# Substitutions in a nanobody directed at a Bacillales DUF779 protein

A phenylalanine at the end of a glycine-rich stretch of loop marks the site considered here, on a DUF779 domain-containing protein from Bacillales. The binder is a 122-residue nanobody. All structures and binding outcomes below are computed predictions, and none comes from an experiment.

Target sequence: MVKRVEVTPEALQMIRFLKEKHGPIMFHQSGGCCEGSAPMCYKQGDFQVGSVDLLLETIDEDVPFYMHEALYRYNKHTQIIVDLIDGFGSGFSLESLEGKSFLSRSRMFTDEEYAEIKKSL

Starting nanobody: EVQLVESGGGLVQPGGSLRLSCAASGFTFSINAMAWYRQAPGKGRELVAGIMPTGTTLYADSVKGRFTISRDNAKNTLYLQMNSLRPEDTAVYYCAAHLIDYSAGYRLGTYWGQGTLVTVSS

Computed backbone of the complex, before any changes:
Amino acid sequence: MVKRVEVTPEALQMIRFLKEKHGPIMFHQSGGCCEGSAPMCYKQGDFQVGSVDLLLETIDEDVPFYMHEALYRYNKHTQIIVDLIDGFGSGFSLESLEGKSFLSRSRMFTDEEYAEIKKSL
Amino acid sequence: EVQLVESGGGLVQPGGSLRLSCAASGFTFSINAMAWYRQAPGKGRELVAGIMPTGTTLYADSVKGRFTISRDNAKNTLYLQMNSLRPEDTAVYYCAAHLIDYSAGYRLGTYWGQGTLVTVSS
């Protein structure tokens, strides 16, 4: 079954490391243009999830990925791919303590993929 | 409009202590994450310590146990207590505010002070 959010091997390795170091974590990808659409990684409870935040996927069985509904509307036809790069990202995100930065890449769902996935949200 | 003004930097011997302050204005201090970053000569800027509105504190491994981040919401001031200072702590230290508009659900951006120099040398 296709997922709304996938992760690269490098990102998955960091996600598992952060879970061990900090306990339960989450992602939030915000709407708006100023900081771009980089996903931010927080300890669960440190970011207040509101009614405007959609749960798109649960990564690695226990890491929720939330997206602002306005951004989802622009991205509903795309799969989000969380990647990891070296360097200093904007905002405060847990991987920054490790000198890394998460980022979102995307690809279009095929028509068949989209027909199936749109029923799940 | 957002202003962050660091103070408390200086020259200190190895093993010494300094306390940095960051006076903040132009935003609602208590509901936003605040952080200290540093940049050593010839190196990239790195996150040193952060404090969330929830009170959760986070530290880079290199400073854990020696540095303490704190905030005073009544004074709109962020602090960094630096103990057991080492030559490798020599850097320009920056106060940062990570602003979120919670009603709109948007990140507003990261805002920086001008920095304060800390030199650890015999």

Numbering is sequential along each chain and follows no antibody scheme. The phenylalanine is target F92, which initially meets binder L47 in the framework, M52 and L58 in CDR2, and H98 in CDR3. Each round modifies the template, meaning the best design so far, and is compared with it.

## 1. T56S and I100W

Binder T56 in CDR2 lies against target K43 and D46 and hydrogen-bonds to the latter, while I100 in CDR3 only grazes target F47. Relative to the starting template, T56S with I100W makes the nanobody a better predicted binder, and both substitutions are carried forward.

S56 keeps the bond to D46, and W100 rests on target H28 and F47. Binder Y37 gains a hydrogen bond to the target G91 backbone and R45 reaches target F88, while T54 loses its bond to D46. The indole plausibly covers surface that isoleucine cannot reach, but neither substitution is tested alone.

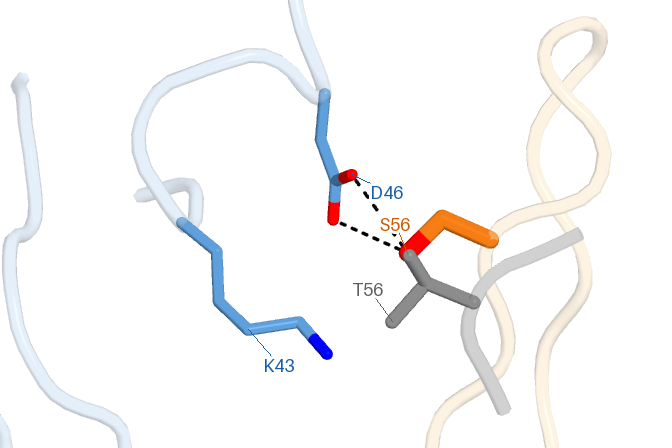
T56S beside target K43 and D46, with the old side chain in gray, the new one in orange and target residues in blue. Here and below, any dashes link polar atoms that lie close in one sampled model; the text goes by what most predictions agree on, which may be fewer bonds.

## 2. L58I

Binder L58 in CDR2 contacts target K43, F92 and L94. There is reason to expect that L58I makes binding neither stronger nor weaker, so the template is unchanged.

I58 retains F92 and L94 and trades K43 for target L97. This largely hydrophobic patch appears to accept either isomer.

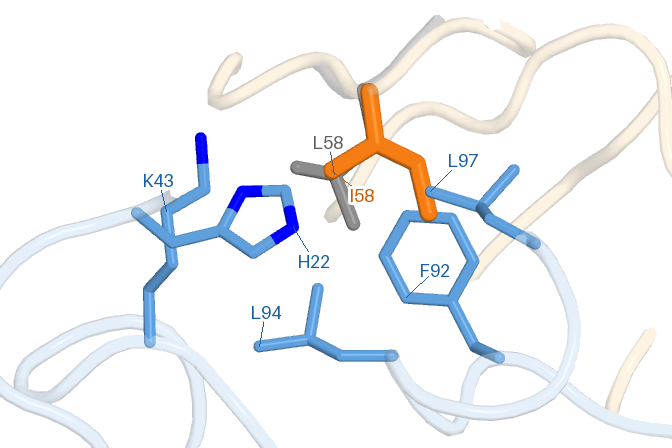
L58I among target H22, K43, F92, L94 and L97.

## 3. G50F and Y106D

Binder G50 in CDR2 scarcely reaches target F92, and Y106 in CDR3 lies on target G31 and G32. The prediction classifies G50F with Y106D as affinity-reducing, and neither is kept.

F50 meets F92, while D106 contacts target H68 and hydrogen-bonds to S30 and the G31 and G32 backbone. However, binder R45 and W112 both leave target F88. Added bulk may displace the framework, or the aspartate may be costly to desolvate.

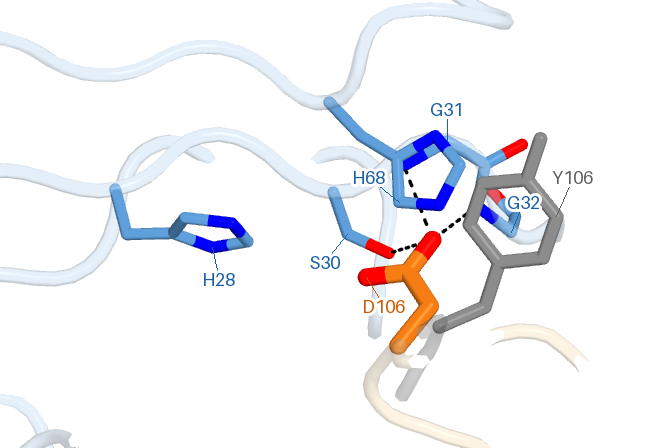
Y106D near target H28, S30, G31, G32 and H68, with the old binder laid onto the new pose.

## 4. S56Q

Binder S56 hydrogen-bonds to target D46, a loop residue. Predicted binding after S56Q is far worse than that of the template, which keeps serine.

The variant has no reliably modelled placement, so its contacts are unknown. Glutamine can also donate hydrogen bonds, which suggests that length is the difficulty at a position that accommodates serine and threonine.

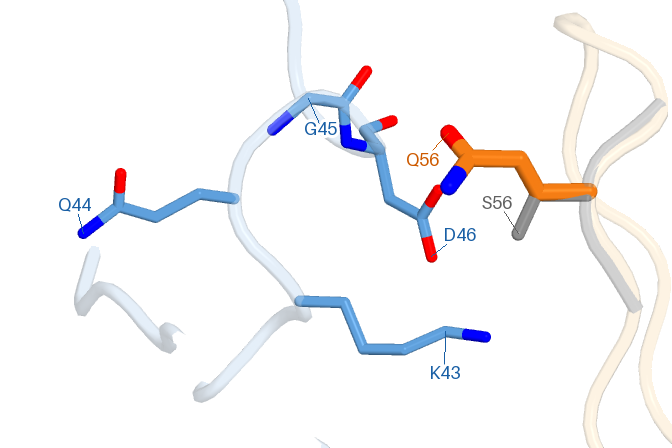
S56Q overlaid on the template pose, near target K43, Q44, G45 and D46.

## 5. T57W and H98L

Binder T57 in CDR2 brushes target K43, and H98 sits against target G91 and F92. With T57W and H98L together, predicted binding deteriorates sharply, and the template stands.

The resulting complex is too uncertain to interpret. Tryptophan might crowd CDR2, or leucine might fit the target loop poorly, and this round cannot distinguish the two.

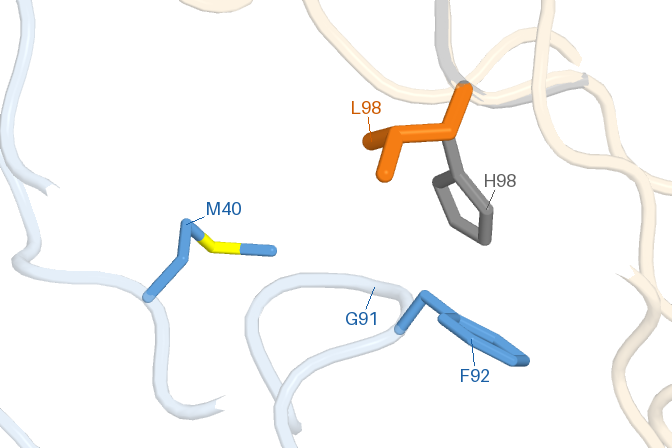
H98L overlaid on the template pose, near target M40, G91 and F92.

## 6. M52E

Binder M52 in CDR2 nestles against target Y42, D46 and F92. The computed outcome of M52E for engagement of the target is a large loss, so methionine stays.

No dependable pose emerges. A carboxylate would face aromatic rings and the like-charged D46, a setting that probably suits a flexible, nonpolar side chain much better.

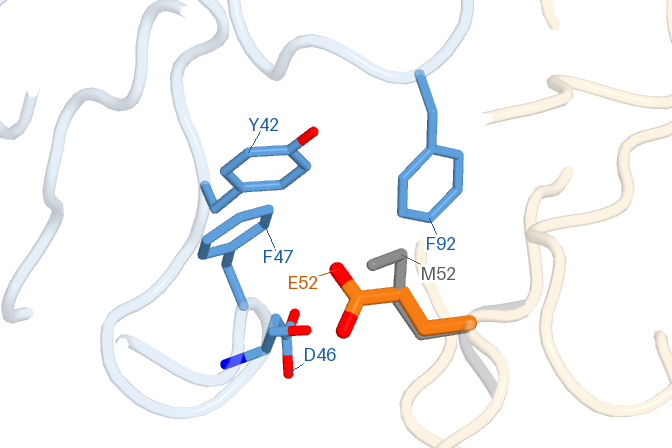
M52E overlaid on the template pose, near target Y42, D46, F47 and F92.

## 7. S56K and H98I

Binder S56 bonds to target D46, while H98 touches target G91 and F92. Relative to the template, S56K with H98I makes the nanobody a far poorer predicted binder, and both are dropped.

The variant cannot be positioned with confidence. Although lysine could in principle pair with D46, it is long, like the glutamine of round 4. This round alone cannot assign the loss to either substitution.

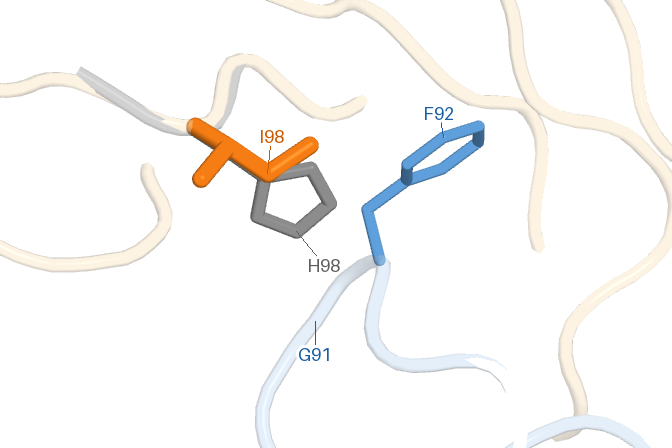
H98I overlaid on the template pose, near target G91 and F92.

## 8. H98K and G105T

In CDR3, binder H98 contacts target G91 and F92, and G105 skims target S30, G31 and H68. There is reason to expect that H98K with G105T makes binding much weaker, and the template remains.

The model offers no trustworthy contacts. A charge beside F92 may be unfavorable, or threonine may disturb a loop shape that depends on glycine.

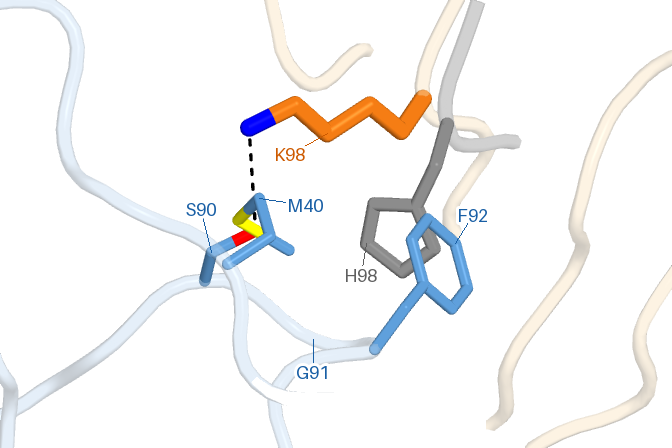
H98K near target M40, S90, G91 and F92.

## 9. H98I

Binder H98, which rests on target G91 and F92, is now replaced on its own. H98I is classified as affinity-neutral in the prediction, and the template keeps histidine.

I98 touches the same residues, so the polar ring appears dispensable. This result also points to S56K as the likely source of the loss in round 7.

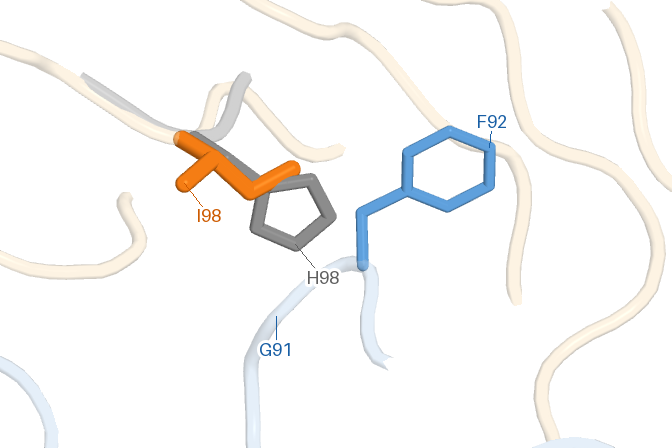
H98I beside target G91 and F92.

## 10. S56M

Binder S56 offers its hydroxyl to target D46. Modelled binding after S56M is far worse than that of the template, and the substitution is discarded.

No credible arrangement of the complex is obtained. Methionine cannot replace the hydrogen bond, but the similar results with glutamine and lysine suggest that excess length is the shared problem.

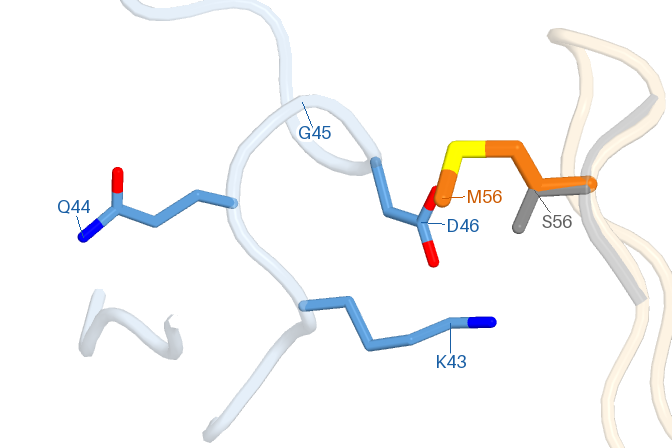
S56M overlaid on the template pose, near target K43, Q44, G45 and D46.

## 11. R107K

Binder R107 in CDR3 hydrogen-bonds to target S30 and Y42 and leans on M40. With R107K, predicted binding improves, and this variant becomes the template.

K107 keeps M40, contacts target G36 and bonds to its backbone, and forms backbone-to-backbone hydrogen bonds with target G31 and C33. Elsewhere, binder Y102 reaches target F47, S56 settles against D46, and L58 exchanges L94 for L97. The slimmer lysine may let CDR3 lie closer along the target loop while preserving the charge.

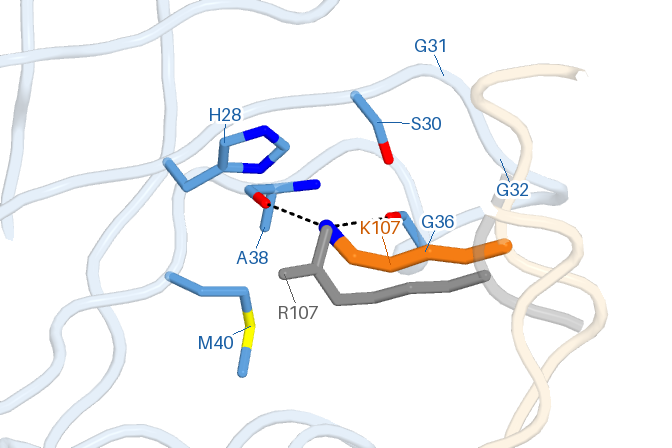
R107K among target H28, S30, G31, G32, G36, A38 and M40.

## 12. L58Y

Binder L58 now touches target F92 and L97. The computed outcome of L58Y for engagement of the target is an improvement, and the substitution joins the template.

Y58 spans target H22, K43, L94 and L97 and hydrogen-bonds to D46. Binder T54 regains its bond to D46 and L47 reaches target S96, although Y102 loses its contacts with target F47 and H68. Tyrosine probably suits this mixed surface because its ring covers the leucines while its hydroxyl serves the aspartate, a combination unavailable to leucine or isoleucine.

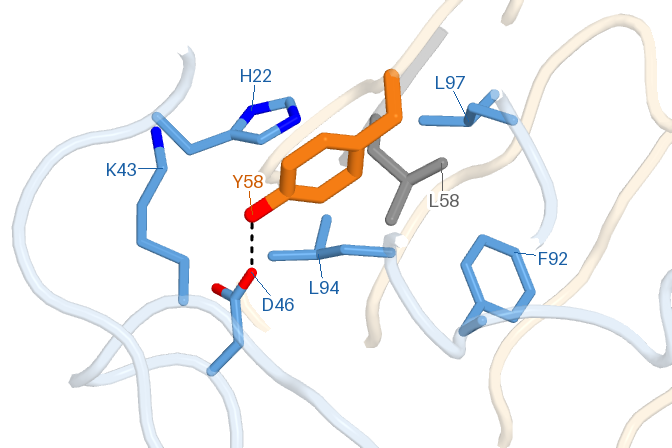
L58Y among target H22, K43, D46, F92, L94 and L97.

## 13. H98V

In this template, binder H98 lies against target F92. By comparison, H98V makes the nanobody a poorer predicted binder, so histidine is retained.

V98 touches target G91 instead of F92, and binder Y37 gains a bond to the target G89 backbone. Given that isoleucine is tolerated in the earlier template, valine may simply be too short to reach the ring.

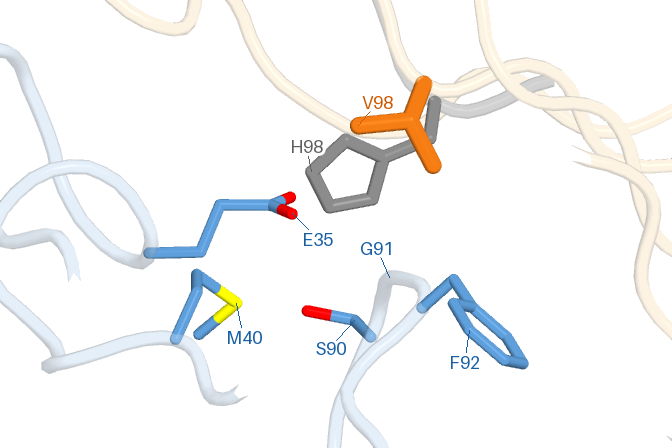
H98V near target E35, M40, S90, G91 and F92.

## 14. G50Y and Y106R

Binder G50 makes only glancing contact with target F92, and Y106 covers target G31 and G32. There is reason to expect that G50Y with Y106R makes binding weaker, and neither is adopted.

Y50 contacts target F92 and L97, while R106 retains only G31. Binder Y37 gains contact with F92 as M52 loses it. As in round 3, an aromatic at binder position 50 may disrupt existing packing, but both rounds also remove Y106.

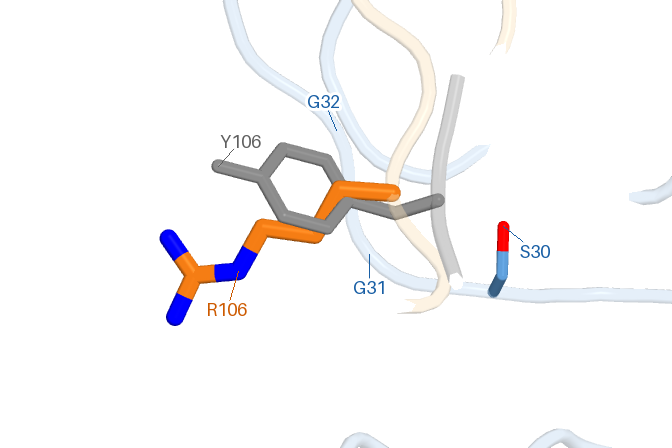
Y106R beside target S30, G31 and G32.

## 15. T54L and G109V

Binder T54 in CDR2 touches and hydrogen-bonds to target D46, while G109 in CDR3 just reaches target E35. The prediction classifies T54L with G109V as affinity-enhancing, and both enter the template.

The new side chains explain little: L54 gives up D46 and grazes target G45 and Q48, and V109 only brushes target S90. Binder L108, however, gains target M40 and G91, and Y106 exchanges its G32 contact for a backbone hydrogen bond with target S30. The benefit may come indirectly from a resettled CDR3, and neither substitution can be credited alone.

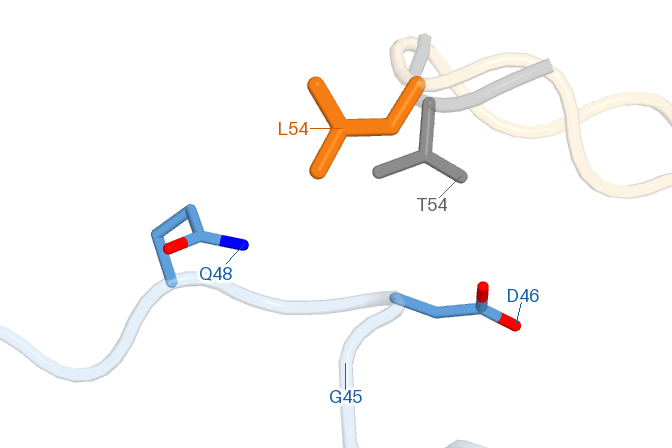
T54L near target G45, D46 and Q48.

## 16. S56E and Y59F

In CDR2, binder S56 bonds to target D46, and Y59 lightly touches target L97. Predicted binding after S56E with Y59F is far worse than that of the template, which is retained.

The modelled pose is unreliable. Glutamate would bring both length and a like charge next to D46, making it the likelier cause, although Y59F is not tested separately.

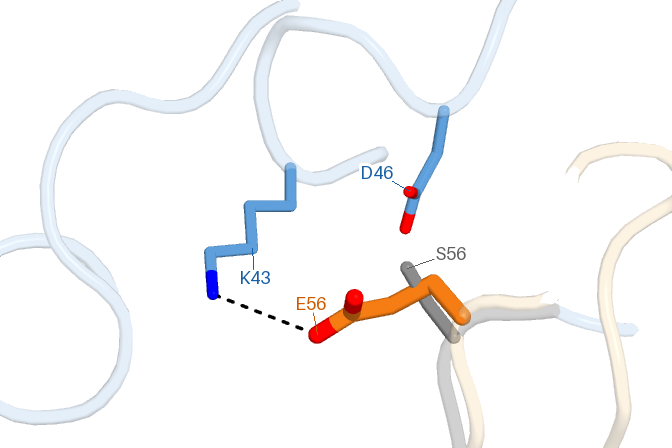
S56E beside target K43 and D46.

## The best design and what the target favors

The best design is the template from round 15, carrying T54L, T56S, L58Y, I100W, R107K and G109V. Its predicted binding is far better than that of the start, and its interface is modelled with confidence.

Final nanobody: EVQLVESGGGLVQPGGSLRLSCAASGFTFSINAMAWYRQAPGKGRELVAGIMPLGSTYYADSVKGRFTISRDNAKNTLYLQMNSLRPEDTAVYYCAAHLWDYSAGYKLVTYWGQGTLVTVSS

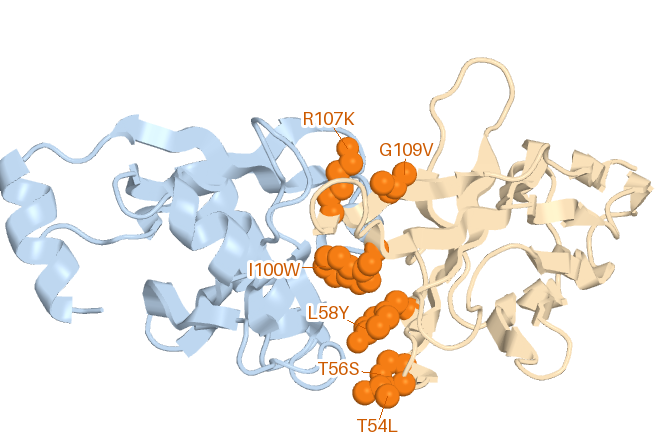
The whole final complex, with the target in pale blue, the binder in pale orange and side chains that differ from the start as orange spheres.

The predictions favor largely nonpolar cover for the target's loop phenylalanines. Binder L47, M52, Y58 and H98 surround target F92, and framework Y37, R45 and W112 meet target F88. Binder position 58 does best with tyrosine, which links the helical leucines to target D46, and position 56 with a short hydroxyl side chain directed at that same aspartate. Position 98 accepts histidine or isoleucine. Binder D61 adds a salt bridge with target K21, though it lies near the like-charged target E98.

In CDR3, the predictions prefer lysine to arginine at 107, although its contacts from round 11 are not evident in the final complex, where binder L108 covers target M40. Binder W100, against target H28, S30 and F47, is supported only as part of a paired substitution, as are L54 and V109.

The predictions argue against long side chains at binder position 56, glutamate at 52 and valine at 98. They also disfavor an aromatic at 50 combined with replacement of Y106, where new contacts come at the expense of existing ones.